# Fitting a minibinder to a universal stress protein

A site that mixes greasy side chains, charged groups and an exposed strand edge poses a chemical problem: a binder must cover the nonpolar surface while giving any polar group it buries a partner. Here the target was a universal stress protein from Burkholderiaceae, and the binder had 66 residues. All structures and binding effects were computed estimates that would need experimental confirmation.

Target sequence: MYKRILVAIDGSETSAHAFEAALQLARESDAQLQPLYVVDNPLMAYDAAGYDPSILREACLEEGRLLAAEALTAMKRDAVAGTPLTVEVDRPGQDIAERIRLTASEFKADLVVLGTHGRRGFRRFFLGSVAERVVRSACCPVLLVPTRHDQPTSTAATARVLAADQSL

Starting binder: SDEEYEEFVEYMKKLFPNGKPRPLSDDIFLFFVEENGKEFLIIYIPEPGQVVVDPNIEKYKKIIQQ

Predicted structure:
């Protein structure tokens, strides 16, 4: 039974599907949920565009606050414990995937939940570069939730798989 | 479906060329990866189209090794 679930969010439809799946799993498992927003890109805009990168950074931090408030509202509605967190990529060479991994370790996550994108031709399984890197370095199970516009989001079968330990 | 299974295996081999599919059921597709000294199992659940990646393969050894 999973007790400490981390879910990455970024305001996209893809991450919203991941959040809803993680929220349902946390509710059913009586787990603590940590929604995580990672701020990565203020410094690149500084050099490329010649404008003040603190404007982009503050916009990202404000988006993180809004997403955290929405997540907390949903978590309180469903009586799911936890505190949304916003973090920044904090050193050269670190990317979003590494920040997720470090935060999952600090939280002692026993499940990490990520959204993935659907694409023409490979829409069921498009594994973006962040998700691929998280998967390759994972120390705990990772749940990947695709945006599938032709199907509603459900976690019932996935919860059975996550709960199974020997019967597979 | 057979087409969905083939699409899953094709995509997984593109990402993990040395990985190996493992049959389980029409409801769950398995793909075992051993890469850079790490082992993990990729579990695709066609309904609802979600994927679980589990680095703790000990609980699946009967399925993986016979």
């Amino acid at each position: 039974m999973y007790k400490r679930i981390l879910v990455a969010i970024d305001g996209s439809e893809t991450s919203a599907h991941a959040f809803e799946a993680a929220l349902q799993l946390a509710r059913e498992s009586d787990a603590q949920l940590q929604p995580l927003y990672v701020v990565d890109n203020p410094l690149m805009a500084y050099d490329a565009a010649g404008y003040d990168p603190s404007i982009l950074r503050e916009a990202c931090l404000e988006e993180g606050r809004l997403l955290a408030a929405e997540a907390l509202t949903a978590m309180k509605r469903d009586a799911v414990a936890g505190t949304p967190l916003t973090v920044e990529v904090d050193r050269p060479g670190q990317d979003i995937a590494e920040r997720i991994r470090l935060t999952a370790s600090e939280f002692k996550a026993d499940l990490v939940v990520l959204g993935t994108h659907g694409r023409r031709g490979f829409r069921r399984f498009f594994l973006g570069s962040v998700a691929e890197r998280v998967v390759r370095s994972a120390c705990c199970p990772v749940l990947l939730v695709p945006t599938r516009h032709d199907q509603p989001t459900s976690t019932a079968a996935t919860a059975r798989v996550l709960a199974a330990d020997q019967s597979l | 479906s057979d087409e969905e299974y083939e699409e899953f295996v094709e995509y997984m081999k593109k990402l993990f060329p040395n990985g190996k599919p493992r049959p389980l059921s029409d409801d769950i597709f398995l793909f075992f990866v051993e890469e850079n000294g790490k082992e993990f199992l990729i579990i695709y659940i066609p309904e609802p189209g979600q994927v679980v990646v589990d680095p703790n393969i000990e609980k699946y050894k009967k399925i993986i090794q016979q």

The binder's fourth strand paired with the target's Val142 and Leu144. Its first helix lay against the target's Phe122–Leu127 loop, and other side chains met the target's Arg136 and its tail, from Thr158 to Leu168. Each mutant was made from, and compared with, the best design so far, called the parent sequence.

## The strand pairing and its flanks

The predicted outcome of Tyr44Ser + Pro55Ile was a large loss of binding. Binder Pro55 had rested against the target's Cys139, Cys140 and Pro141; isoleucine kept only the cysteines, while Ser44 made little contact. Proline's rigid ring may have suited this loop, though neither swap was tested alone.

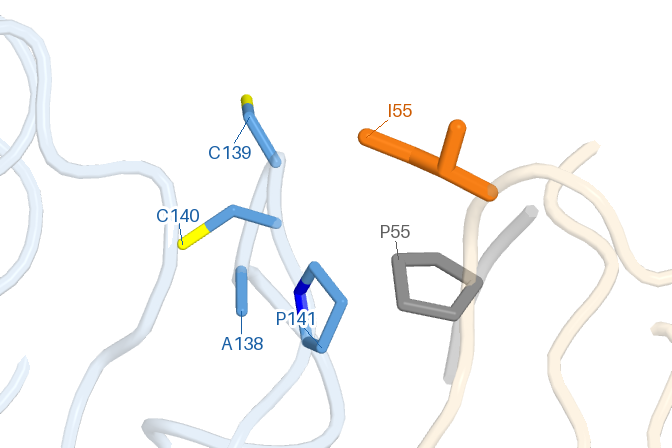
Pro55Ile beside target Cys139, Cys140 and Pro141, with the old side chain gray, the new one orange and target residues blue. Dashes in these pictures mark polar contacts in a single prediction; the text follows the consensus of the predictions, so the two can differ.

Leu24Ile + Ile43Thr + Val53Arg appeared in the model to make the binder much less potent. Binder Val53 had touched target Val135 and hydrogen-bonded to the Val142 backbone. Arg53 did neither, Ile24 lost target Leu168, and the binder docked differently, pairing through Thr43. A long, charged side chain probably suited valine's nonpolar site poorly.

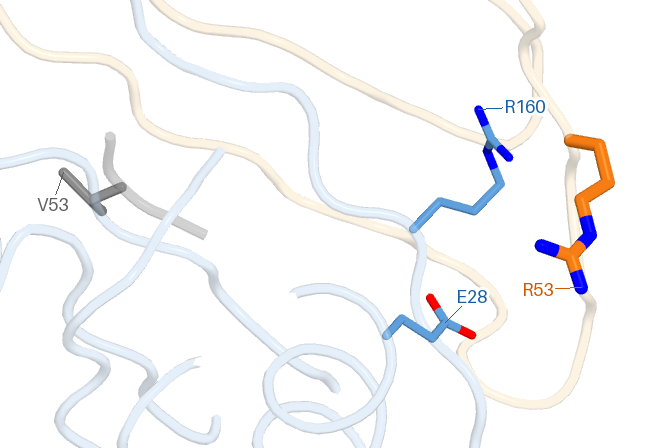
Val53Arg with target Glu28 and Arg160, the old binder laid onto the new pose.

Phe16Tyr + Val51Leu was predicted to be neutral for binding. Binder Tyr16 still lay against target Arg136, and Leu51 kept its backbone pairing with target Leu144, although it lost Phe125. Both swaps preserved the side chain's general character.

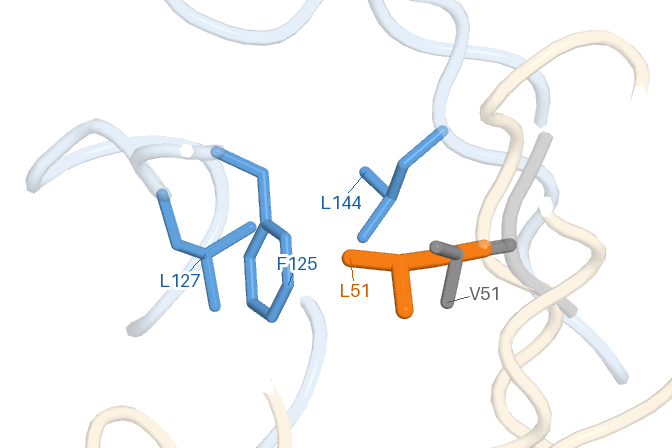
Val51Leu with target Phe125, Leu127 and Leu144.

With Glu35Tyr + Tyr44Val + Ile45Tyr introduced, modelled binding weakened sharply. Binder Glu35 gave up its salt bridge to target Arg136 for an uncharged contact. Val44 reached target Phe122, but Tyr45 only grazed it, abandoning the target's Thr158 and Val161. Either loss could have mattered.

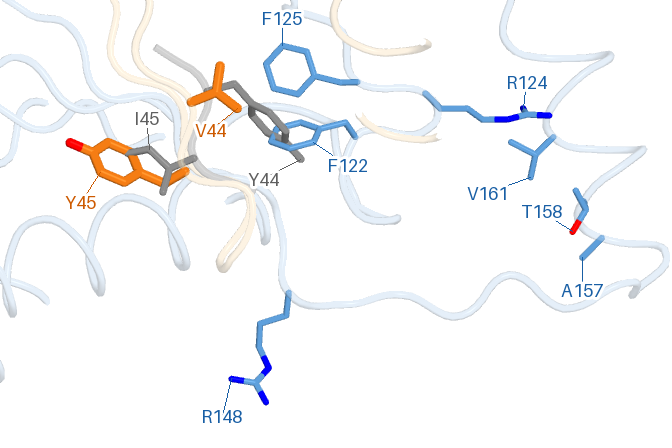
Ile45Tyr and Tyr44Val with target Phe122, Thr158 and Val161.

Phe40Met + Tyr44Arg was computed to be affinity-neutral. Binder Met40 took over the contact with target Val135, as a flexible nonpolar chain can. Position 44 had lacked a steady partner, and arginine there merely brushed the target's loop.

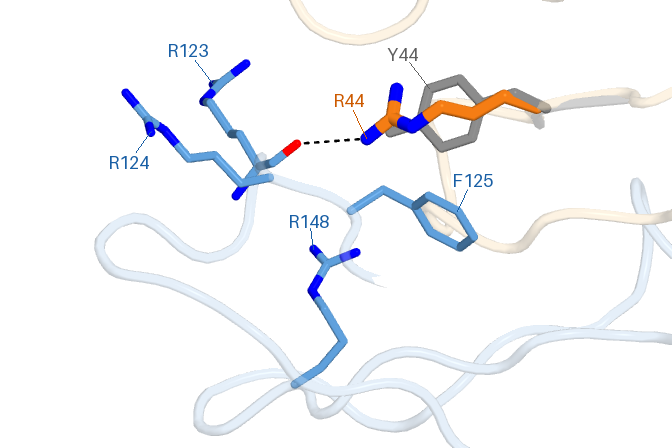
Tyr44Arg near target Arg123 and Phe125.

## The aromatic loop and the arginines

Tyr11Asp + Phe40Tyr + Lys59Val was predicted to leave a poorer binder than the parent sequence. Binder Tyr11 had nestled among the target's Phe122, Phe125 and Leu127, and small, charged aspartate could not cover that surface. Tyr40 also loosened from target Val135, while Val59 traded target Asp165 for Leu168.

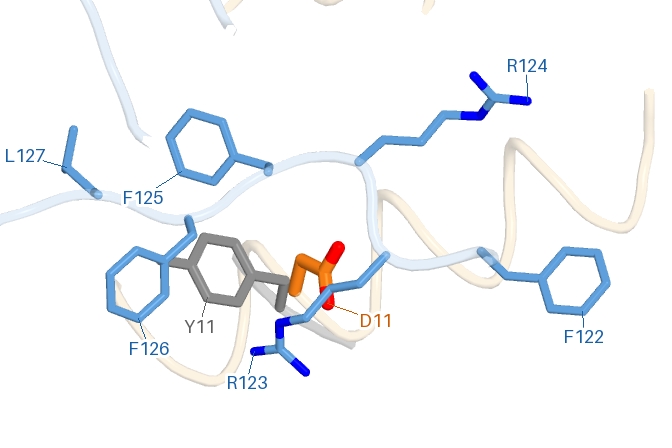
Tyr11Asp beside target Phe122, Phe125 and Leu127.

The computed result of Lys38Phe + Glu47Arg was a large drop in binding. Neither binder position had much contact before or after, but nearby Pro48 and Gln50 lost hydrogen bonds to the target's Arg148 and Ser154. Reversing a charge near Arg148 might have contributed; the direct contacts explained little.

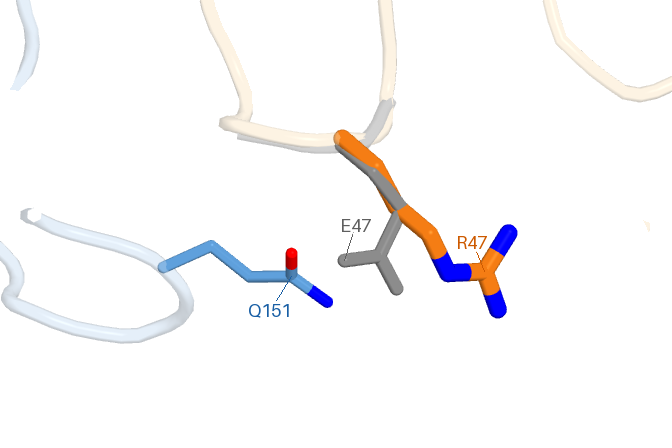
Glu47Arg near target Gln151.

Phe16Gln + Glu35Trp + Ile63Leu seemed, by prediction, to make the binder far less potent. Leu63 still met target Leu168, but the binder's hold on target Arg136 changed: Gln16 let go, Trp35 offered bulk without charge, and Leu15 lost its backbone hydrogen bond. Arginine's flat, positive tip plausibly preferred the original ring and carboxylate.

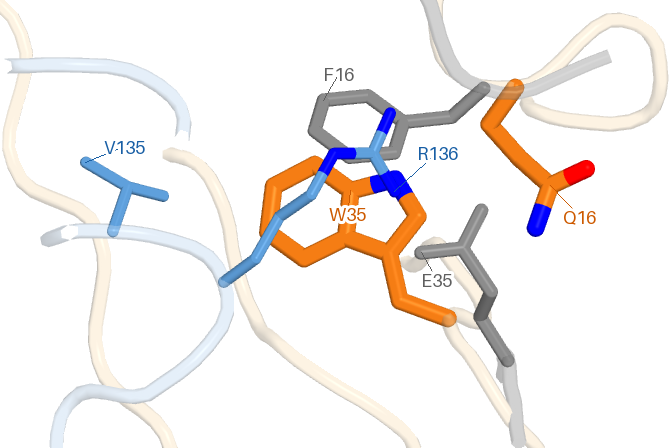
Glu35Trp and Phe16Gln with target Val135 and Arg136.

## The binder's helices and their neighbours

Phe8Asp + Val53Tyr was predicted to be strongly detrimental. The complex could not be modelled reliably, so the new contacts were unknown. Binder Phe8 had no steady target contact, and a charge there may have disturbed the binder's own fold, although the swap at the strand-pairing Val53 could also have contributed.

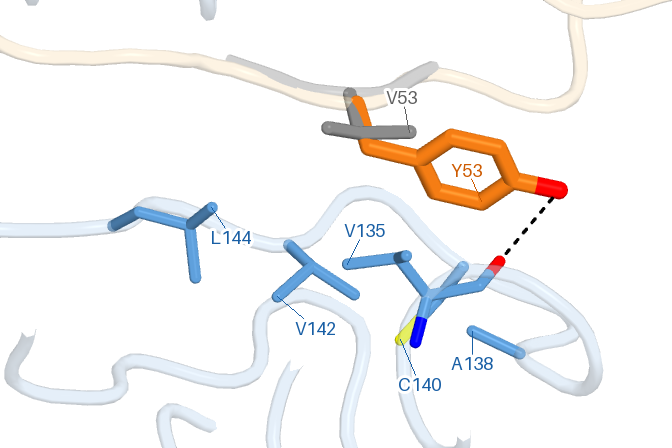
Val53Tyr with target Val135, Val142 and Leu144.

Once Phe16Asp + Ile63Tyr was introduced, expected binding fell steeply. Again no trustworthy arrangement emerged. The replaced side chains had rested on the target's Arg136 and Leu168, and an acid at binder position 16 was apparently not enough to secure the arginine.

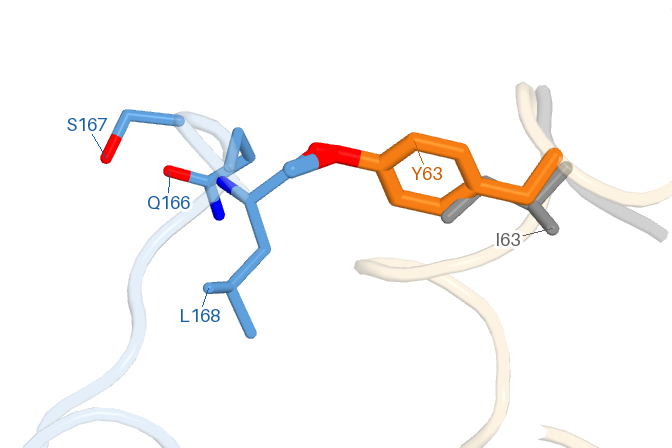
Ile63Tyr near target Gln166, Ser167 and Leu168.

Phe8Arg + Ile63Ala greatly reduced computed affinity. Binder Arg8 stayed clear of the target and Ala63 still touched target Leu168, while Phe40 lost target Val135. Such modest contact changes hardly explained the result; removing two large nonpolar side chains may have loosened the binder's core.

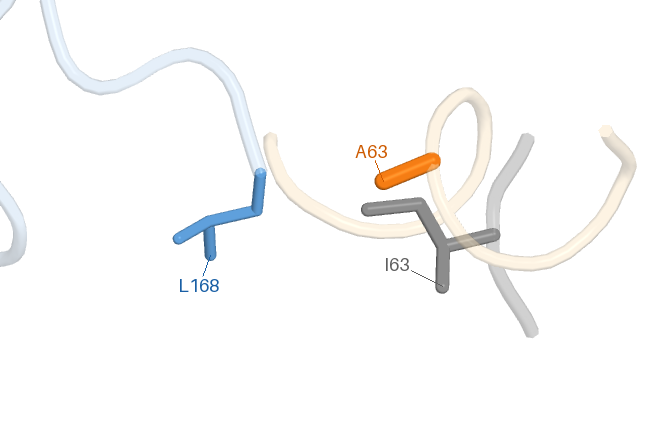
Ile63Ala beside target Leu168.

Glu4Asp + Gly49Ala + Ile63Asp was predicted to yield a weaker binder. Binder Asp63 replaced a nonpolar contact with a hydrogen bond to the target's Leu168 backbone. Asp4 and Ala49 only skimmed the target, but Pro48 and Gln50 lost hydrogen bonds, perhaps because alanine restricted a turn that glycine had allowed.

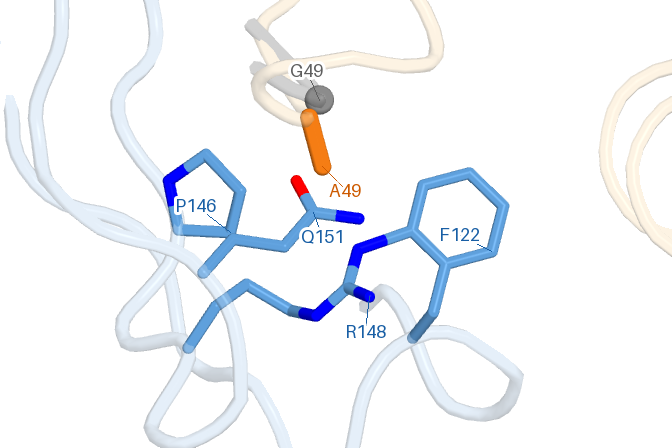
Gly49Ala near target Pro146 and Arg148.

## Nonpolar contacts around Phe125 and Val135

The predicted outcome of Tyr11Phe + Tyr60His was no real change in binding. Binder Phe11 lost the hydrogen bond to the target's Leu127 backbone but lay against Phe125, Phe126 and Leu127, and His60 kept target Leu168. This suggested that the ring at position 11 mattered more than its hydroxyl.

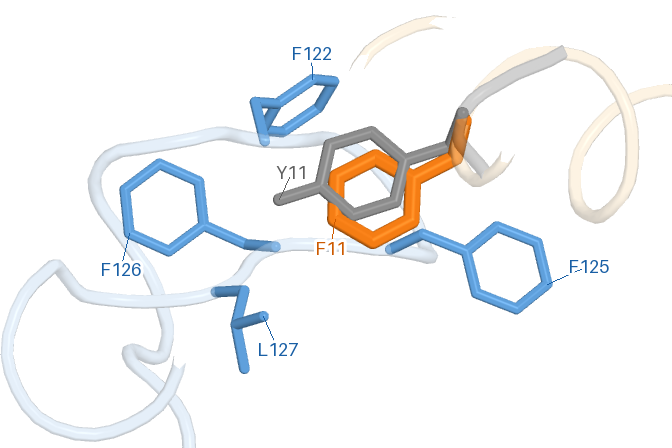
Tyr11Phe among target Phe122, Phe125, Phe126 and Leu127.

Tyr11Phe + Phe40Asn + Val52Gly made the binder less potent in the model. Phe11 kept the contacts just described, but the binder docked differently: Asn40 left target Val135 for backbone hydrogen bonds, and Gly52 lost target Leu162. Since Phe11 had been tolerated, suspicion fell on the other swaps, both of which removed nonpolar bulk.

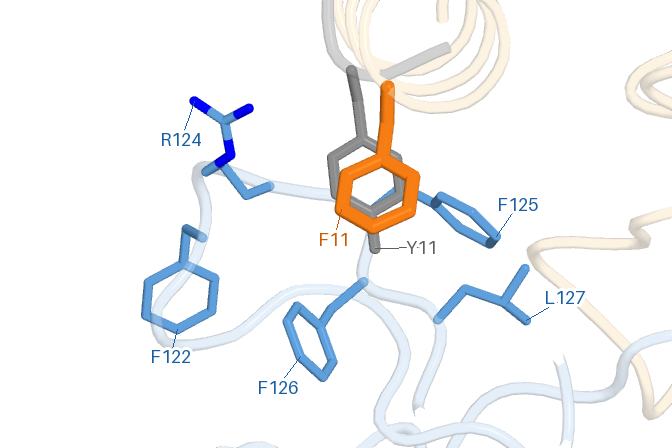
Tyr11Phe with target Phe125, Phe126 and Leu127.

Phe40Ile + Val53Trp was predicted to be neutral. Binder Ile40 lost target Val135, but Trp53 retained both that contact and the backbone pairing with target Val142. Position 53 could evidently hold a large ring, so size alone was unlikely to explain the earlier results there.

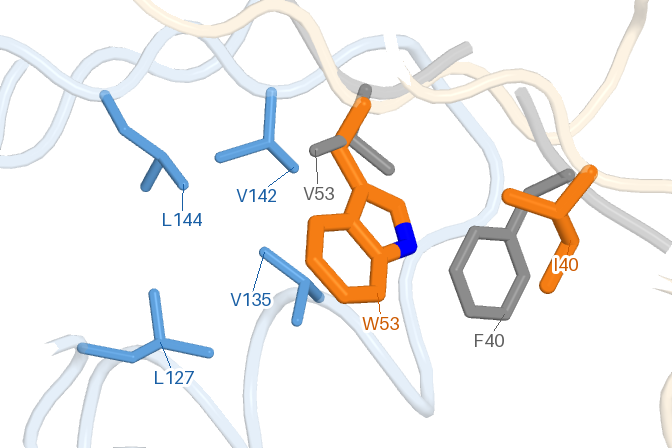
Val53Trp and Phe40Ile with target Val135 and Val142.

## The target's C-terminal helix

With Ile43Thr + Ile45Tyr introduced, modelled binding improved, and this mutant became the parent sequence. Binder Thr43 withdrew from target Val161, while Tyr45 lay along Val161 and hydrogen-bonded to target Asp165. Binder Pro48 also gained target Ala157 and Val161. Tyrosine offered both a nonpolar face and a polar tip, and the smaller threonine may have made room for it. Each swap had appeared in a much poorer mutant, so context apparently mattered.

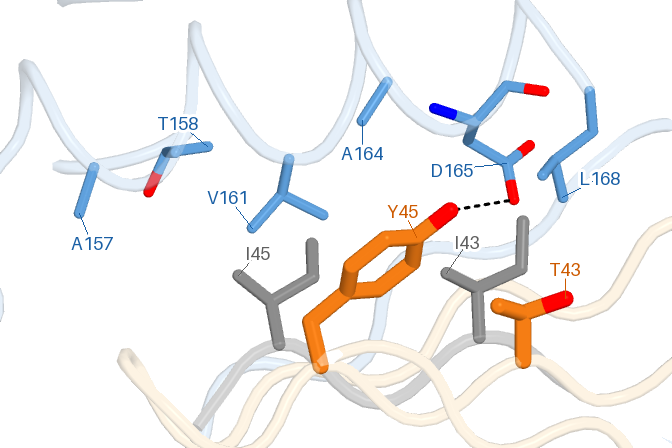
Ile45Tyr and Ile43Thr with target Val161, Asp165 and Leu168.

Ile28Leu + Tyr45Met was computed to leave affinity about level with the new parent sequence. The binder shifted: Met45 lost the hydrogen bonds to target Asp165 but covered Thr158 and Val161, and Leu28 settled against target Leu168. Nonpolar contact may have compensated for the lost bonds. Neither swap was kept.

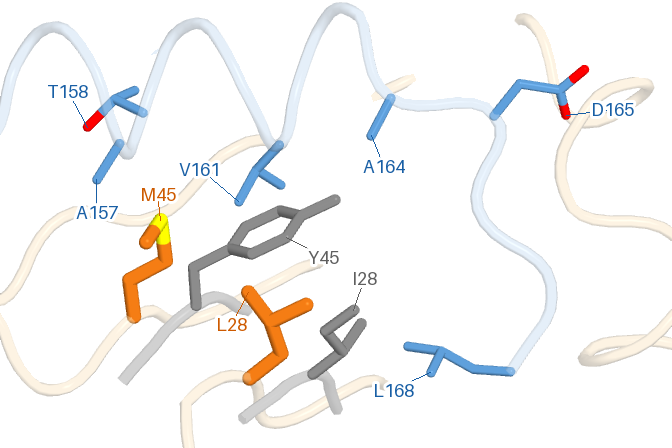
Tyr45Met and Ile28Leu with target Thr158, Val161, Asp165 and Leu168.

Pro46Val + Gln50Ile + Val52Ile was predicted to give a better binder, and all three swaps were kept. Binder Ile50 gave up glutamine's hydrogen bond to target Thr158 but lay against Leu143, Thr158 and Val161. Ile52 added target Leu162, Lys59 formed a salt bridge with target Asp165, and Val46 had no steady contact. Branched, strand-favoring isoleucines probably filled the space between the target's strand and helix better, though no swap was isolated.

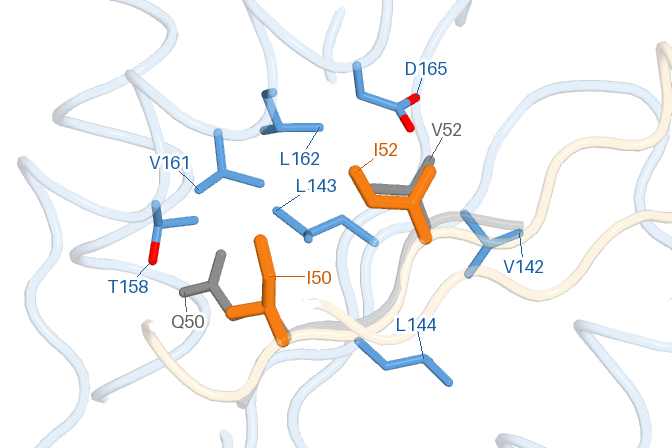
Gln50Ile and Val52Ile with target Leu143, Thr158, Val161 and Leu162.

## What the target wanted

The best design carried Ile43Thr + Ile45Tyr + Pro46Val + Gln50Ile + Val52Ile. It had a confidently modelled interface and was predicted to bind far better than the starting binder.

Final binder: SDEEYEEFVEYMKKLFPNGKPRPLSDDIFLFFVEENGKEFLITYYVEPGIVIVDPNIEKYKKIIQQ

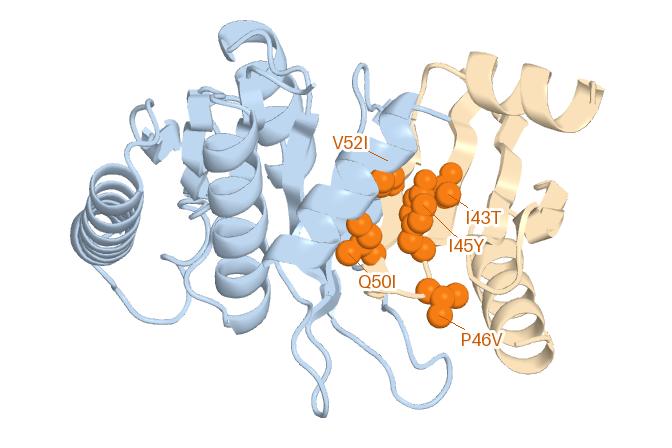
The final complex, with the target pale blue, the binder pale orange and side chains that differ from the start as orange spheres.

The predictions favored a nonpolar strand, with binder positions 51 and 53 paired to the target's Leu144 and Val142, and isoleucines at 50 and 52 facing its C-terminal helix. Alongside Thr43, tyrosine or methionine at 45 covered target Val161, and Lys59 supplied a countercharge for target Asp165. Elsewhere they favored an aromatic ring at binder position 11 for the target's loop, a ring at 16 and glutamate at 35 for target Arg136, a nonpolar residue at 40, and proline at 55.

Most swaps came in groups, so the warnings were tentative. The predictions disfavored mutants that placed charge at binder positions 8, 11, 16, 53 or 63, removed the side chain at 52, or gave up the salt bridge from Glu35.